The starting design is a 113-residue nanobody that sits across a helix, a short loop and neighbouring strands of its target, the nitroimidazole reductase NimA from Intrasporangiaceae.

Target sequence: MERIQPLSTEECLQLLSTSSVGRIAVTRDALPIILPVNYALDGGSVLIRTTDGAILRAARAGGAVVAFEVDNLDESTMTGWSVLITGTLREVTAVSAVLRAEQLPLAPWAGGDRRHFVRITPGILSGRRVLAEEVVASQHASH

Starting nanobody: QVQLQESGGGLVQPGGSLRLSCAASGTIIEDYIMGWYRQAPGKERELVASIFQNGNIDYAESVEGRFTISRDNVKNTLYLQMNSLKPEDTAMYYCRDLLGGSWGQGTQVTVSS

Every structure and binding outcome here comes from computation, not experiment. Residues are numbered sequentially along each chain, without an antibody numbering scheme.

In the binder's CDR1, Tyr32 and Ile33 lie against the target's Gly43–Gly44 loop. CDR2 covers the target strand from Thr121 to Leu125, while Leu98 and Leu99 of CDR3 meet the target helix at Leu13. Binder Tyr37, in the framework, and Asp58 hydrogen-bond to that helix at Glu10 and Thr9, respectively. Each round mutates the best design so far, called the template.

Round 1 changes Asn54 to Tyr and Leu99 to Val. Asn54 only brushes target Pro122 and Gly123, while Leu99 rests on target Leu13 and Leu41. Against the template, the pair is predicted to lose heavily on binding. No reliable pose emerges. Valine may fall short of the leucines, or tyrosine may crowd the strand, but the effects cannot be separated.

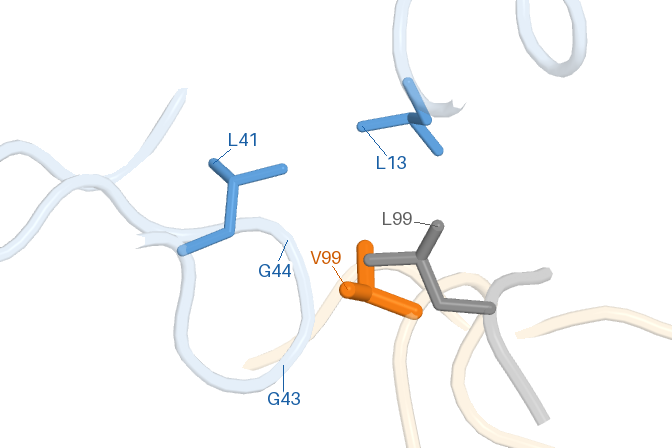
Leu99 to Val near target Leu13 and Leu41, with the old side chain gray, the new one orange and target residues blue. The close-ups each come from a single predicted structure, whose polar contacts are dashed; some don't hold up in repeat predictions, and the text doesn't count them.

Round 2 changes Gln53 to Phe and Leu98 to Phe. Gln53 hydrogen-bonds to the target's Ser45 and Gly43 backbone and touches Thr121; Leu98 contacts target Leu13. Modelled affinity falls far below the template's. The variant cannot be placed with confidence. Phenylalanine cannot replace glutamine's hydrogen bonds, though bulk at either position could also be responsible.

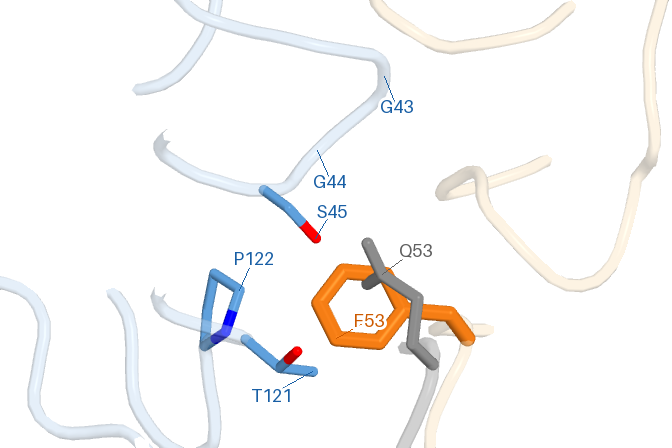
Gln53 to Phe beside target Gly43, Ser45 and Thr121.

Round 3 changes Ile33 to Val and Phe52 to Arg. Ile33 sits against target Leu13 and Gly44, and Phe52 covers target Thr9, Pro122 and Leu125. Predicted affinity goes down sharply, and the pose is uncertain. A charge on that largely nonpolar patch is a plausible cost, as is the packing lost with valine.

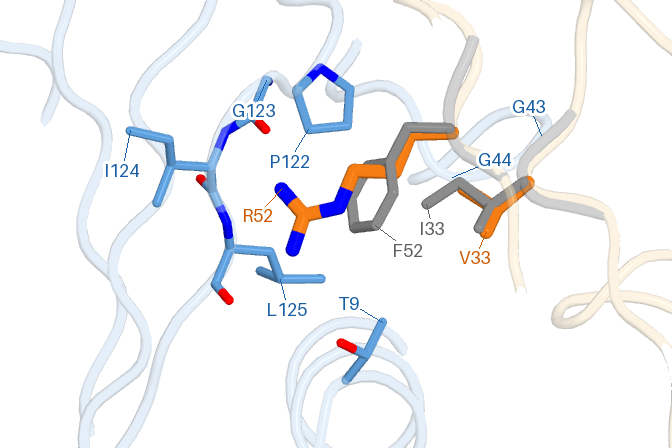
Phe52 to Arg and Ile33 to Val, overlaid on the template's pose near target Thr9, Gly44, Pro122 and Leu125.

Round 4 changes Asp31 to Asn and Leu99 to Gln. Asp31, in CDR1, grazes target Gly43, and Leu99 lies on target Leu13 and Leu41. The pair is computed to enhance affinity and becomes the template. Gln99 keeps the Leu41 contact and hydrogen-bonds to the target backbone at Gly43 and Gly44, while Asn31 only skims the target. Binder Leu98 gains contact with target Thr9, and binder Asp58 loses its bond there. An amide probably suits the accessible backbone of this glycine loop, although the round isolates neither mutation.

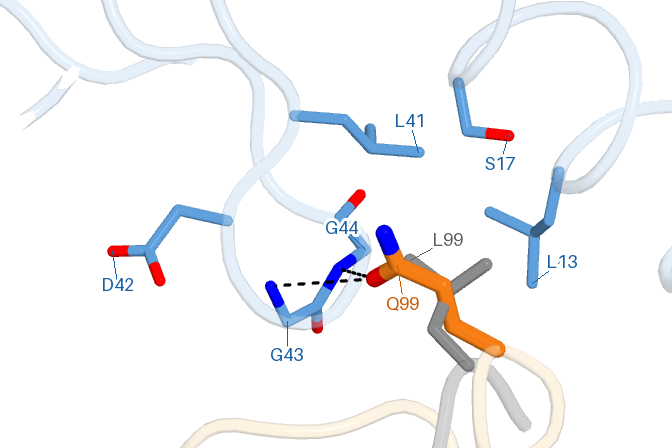
Leu99 to Gln among target Leu13, Leu41, Gly43 and Gly44.

Round 5 changes Tyr32 to Gly and Gln53 to Asn. Tyr32 leans on target Gly43, and Gln53 bonds to that residue's backbone and to target Ser45. With both mutations, binding is expected to decrease greatly. No dependable pose is found. Losing the ring may loosen CDR1, and the shorter amide may miss glutamine's partners.

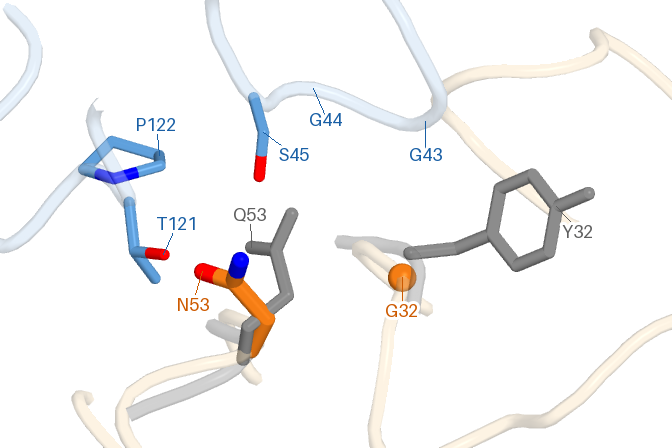
Gln53 to Asn and Tyr32 to Gly, overlaid on the template's pose near target Gly43, Ser45 and Thr121.

Round 6 changes Ile33 to Thr, where isoleucine contacts target Leu13 and Gly44. The modelled complex binds much less tightly than the template, and its geometry is unresolved. Threonine keeps the branching but is smaller and polar, suggesting that this spot needs a full hydrophobic side chain.

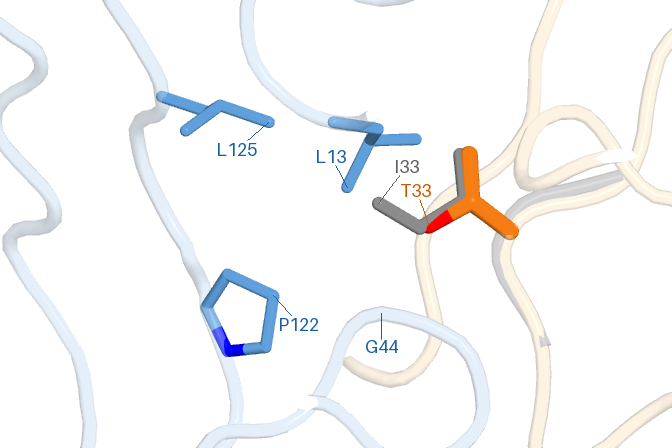
Ile33 to Thr, overlaid on the template's pose near target Leu13, Gly44 and Pro122.

Round 7 changes Gln53 to Gly, at the side chain that bonds to target Ser45 and the Gly43 backbone. The mutation is predicted to win on binding by a wide margin and is carried forward. Gly53 hardly meets target Thr121 and Pro122, and the gains appear in CDR1. Binder Asn31 now bonds through its backbone to target Ser45 and rests on Arg119, while binder Tyr32 bonds to target Asp42. Removing the side chain may let CDR1 settle into contacts worth more than those surrendered.

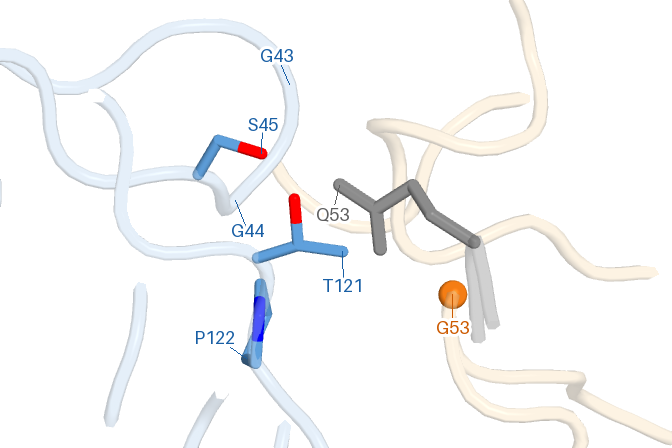
Gln53 to Gly beside target Gly43, Ser45, Thr121 and Pro122.

Round 8 changes Asn31 to Asp and Gln99 to Leu, restoring the starting residues there. Asn31 contacts target Ser45 and Arg119; Gln99 touches target Leu41 and bonds to the glycine loop. Computed affinity falls steeply relative to the template. Asp31 keeps Arg119 but loses the Ser45 bond, and Leu99 touches target Leu13, Leu41 and Gly43 without hydrogen bonding. Binder Ile33 also loses a backbone bond to target Gly43 and its contact with Gly44. Extra nonpolar contact seems a poor exchange for this polar network.

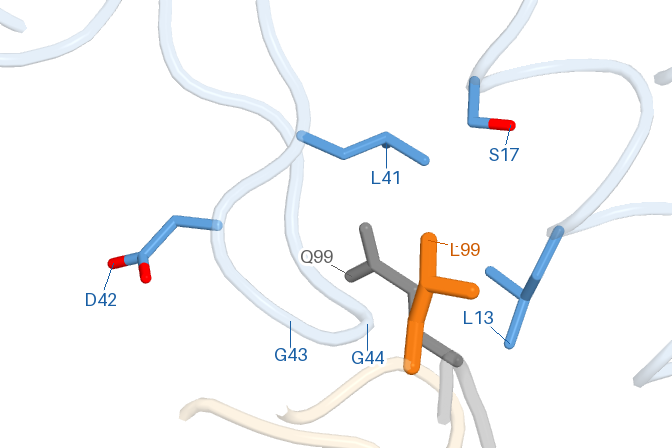
Gln99 to Leu among target Leu13, Leu41, Gly43 and Gly44.

Round 9 changes Asn56 to Asp and Leu98 to Phe. Asn56, in CDR2, bonds to the backbone of target Gly123, and Leu98 now lies on target Thr9 and Glu10. Predicted affinity goes far down, with no trustworthy pose. Aspartate's side chain cannot donate a hydrogen bond, which may matter at Gly123, but the larger ring could equally be at fault.

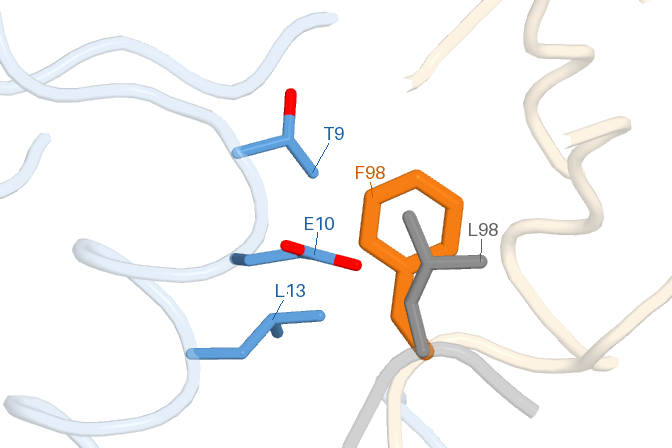
Leu98 to Phe against target Thr9, Glu10 and Leu13.

Round 10 changes Gln99 to Met. The glutamine touches target Leu41 and bonds to the Gly43 and Gly44 backbone. In the model, this is a strongly affinity-reducing change. Met99 contacts target Leu13 and Gly43 without those bonds, and binder Ile33 again loses its hold on the loop. Since methionine is similar in length, the amide itself appears to be what counts.

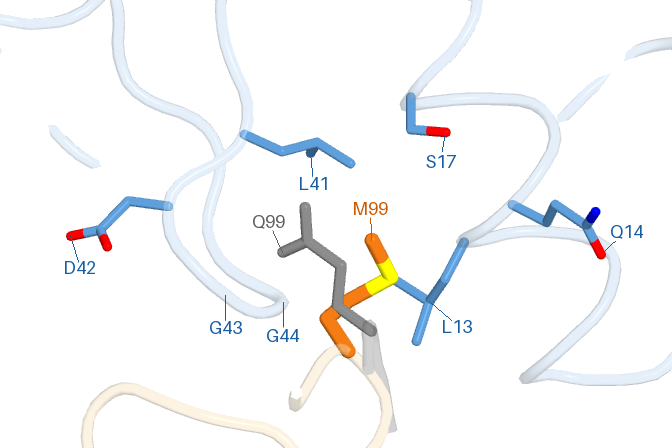
Gln99 to Met among target Leu13, Leu41, Gly43 and Gly44.

Round 11 changes Glu30 to Leu and Ile33 to Gly. Glu30, in CDR1, scarcely reaches target Thr121, while Ile33 nestles among target Leu13, Gly44 and Pro122 and shares a backbone bond with Gly43. Binding is expected to decrease substantially, and the binder has no convincing placement. Losing isoleucine's packing is the likelier cause, given round 6, though Leu30 is not tested alone.

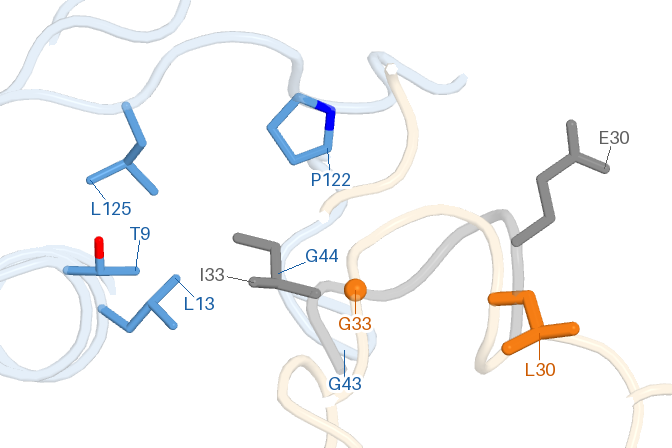
Ile33 to Gly and Glu30 to Leu, overlaid on the template's pose near target Leu13, Gly43, Gly44 and Pro122.

Round 12 changes Asn54 to Gln in CDR2, where asparagine rests on target Gly123. The complex is predicted to bind far less tightly than the template. Its pose is unreliable, so contacts offer no explanation. The same amide on a longer arm may simply not fit beside the strand.

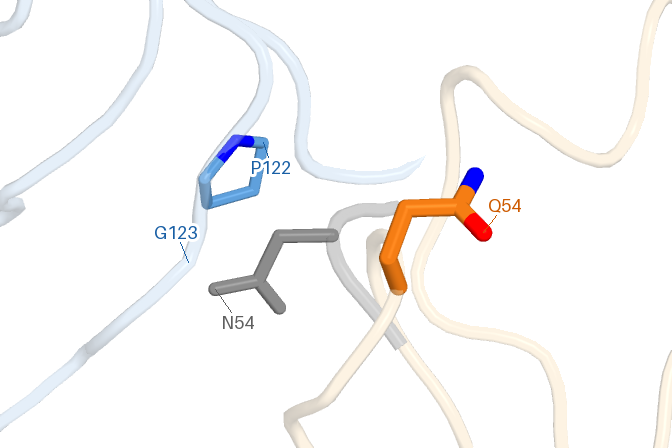
Asn54 to Gln, overlaid on the template's pose near target Pro122 and Gly123.

Round 13 changes Asn31 to Arg. Asn31 lies against target Arg119 and bonds through its backbone to Ser45. Against the template, the mutation is predicted to lose badly. Arg31 ends up close to target Arg100, and the bonds from binder Tyr32 to target Asp42 and from binder Ile33 to target Gly43 disappear. Charge repulsion, perhaps with added bulk, probably unsettles CDR1.

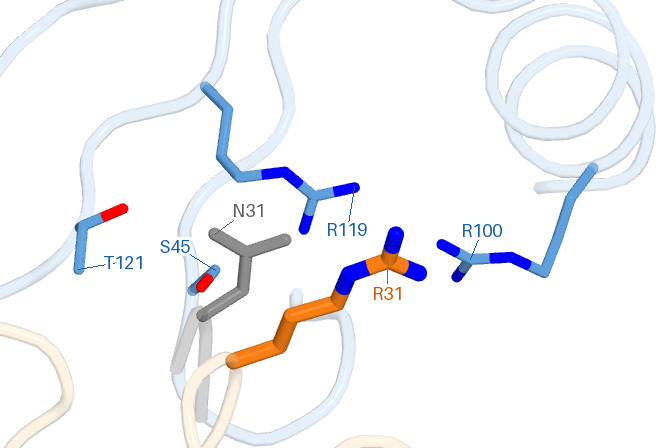
Asn31 to Arg near target Ser45, Arg100, Arg119 and Thr121.

Round 14 changes Gly53 to Ser, at a residue in faint contact with target Thr121 and Pro122. Modelled affinity falls sharply, and no clear pose results. Serine may obstruct the fit that glycine allows while being too short to make the bonds that partly compensate with glutamine.

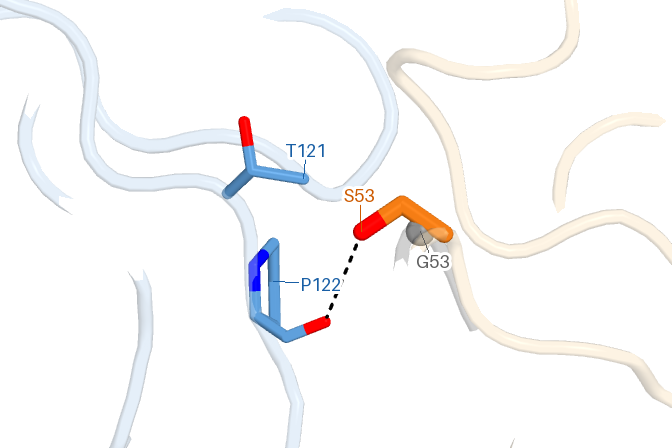
Gly53 to Ser beside target Thr121 and Pro122.

Round 15 changes Tyr32 to Ser and Asn56 to His. Tyr32 covers target Asp42 and Gly43 and bonds to the former; Asn56 bonds to the backbone of target Gly123. Predicted affinity goes down a long way, leaving the placement in doubt. Serine may offer too little surface, or histidine may fit poorly against the strand.

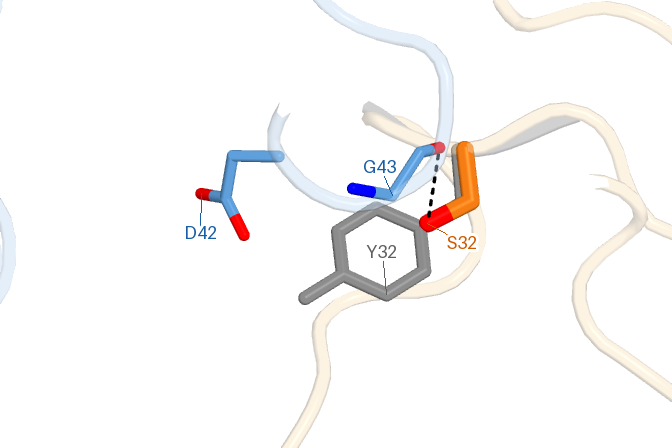
Tyr32 to Ser beside target Asp42 and Gly43.

Round 16 changes Phe52 to Leu and Leu98 to Phe. Phe52 lies across target Pro122, Gly123 and Leu125, and Leu98 against target Thr9 and Glu10. The pair is computed to reduce affinity greatly. Leu52 only grazes the strand, and binder Ile33 loses target Pro122. Phe98 contacts target Thr9 and Leu13, and binder Arg96 gains a salt bridge to target Glu10. These gains apparently cannot repay the lost strand packing, though either mutation may contribute.

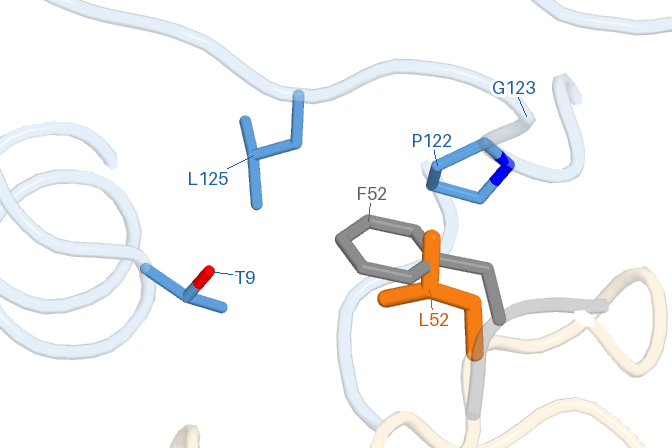
Phe52 to Leu near target Thr9, Pro122, Gly123 and Leu125.

Round 17 changes Leu98 to Gln, where leucine leans on target Thr9 and Glu10. Binding is expected to decrease greatly relative to the template, and no pose is well supported. Although both partners are polar, leucine probably covers their carbon atoms, a job for which an amide is less suited.

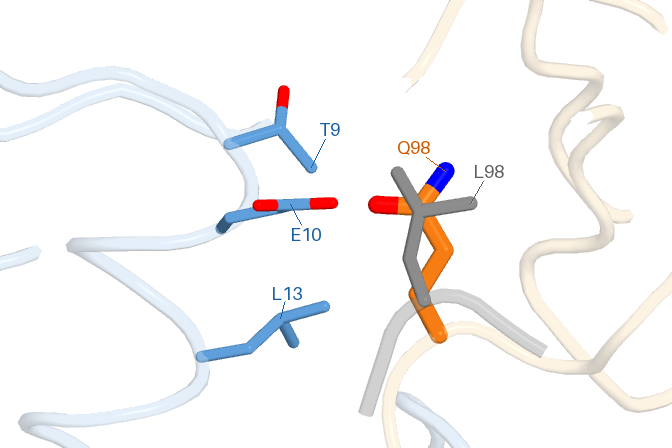
Leu98 to Gln against target Thr9, Glu10 and Leu13.

Round 18 changes Tyr32 to Trp and Asn54 to Thr. Tyr32 bonds to target Asp42 and covers it and Gly43, while Asn54 touches target Gly123. The modelled complex binds more tightly than the template, and both mutations are kept. Trp32 preserves the packing and bonds to the Asp42 backbone. Thr54 lies along target Thr121 to Gly123, and both it and Gly53 form backbone-to-backbone bonds with Pro122. Binder Asn31 trades its bond to target Ser45 for one to Thr121. Compact, branched threonine may favor strand pairing, and the indole offers a broad face with a donor, but their shares are unknown.

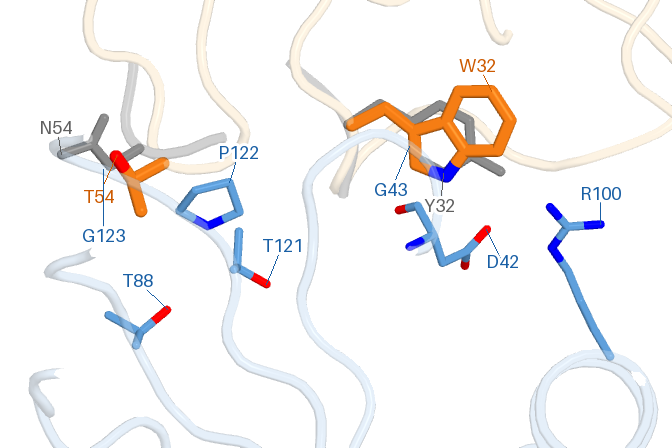
Tyr32 to Trp and Asn54 to Thr near target Asp42, Gly43, Thr121, Pro122 and Gly123.

This variant is the best design overall, with a confidently modelled interface and far better predicted binding than the start. It carries Asp31 to Asn, Tyr32 to Trp, Gln53 to Gly, Asn54 to Thr and Leu99 to Gln.

Final nanobody: QVQLQESGGGLVQPGGSLRLSCAASGTIIENWIMGWYRQAPGKERELVASIFGTGNIDYAESVEGRFTISRDNVKNTLYLQMNSLKPEDTAMYYCRDLQGGSWGQGTQVTVSS

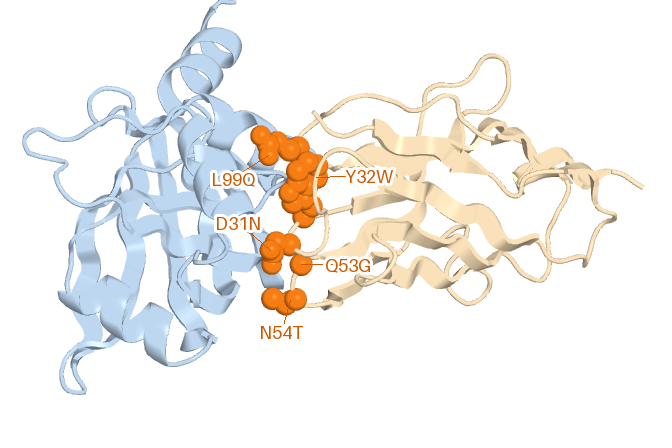
The final complex, with the target pale blue, the binder pale orange and side chains that differ from the start as orange spheres.

The predictions favor a binder that hydrogen-bonds to the target's backbone at Asp42 to Gly44 and at Pro122 to Gly123. For the first stretch, they favor glutamine at binder position 99 and an aromatic donor at 32. For the second, they favor glycine at 53, a compact residue such as threonine at 54, and asparagine at 56. Around those bonds they favor nonpolar packing: Ile33 between target Leu13 and Pro122, Phe52 over target Pro122 and Leu125, and Leu98 on the helix. The evidence for positions 32, 52 and 56, and for Thr54, comes only from paired mutations. Neutral Asn31 suits the edge by the target's arginines, while the bonds from binder Tyr37 to target Glu10 and from binder Thr27 to target Arg100 remain untested.

The predictions disfavor arginine at binder position 31, polar replacements at 33 or 98, even a small side chain at 53, a longer one at 54, and a hydrophobic substitute for the amide at 99.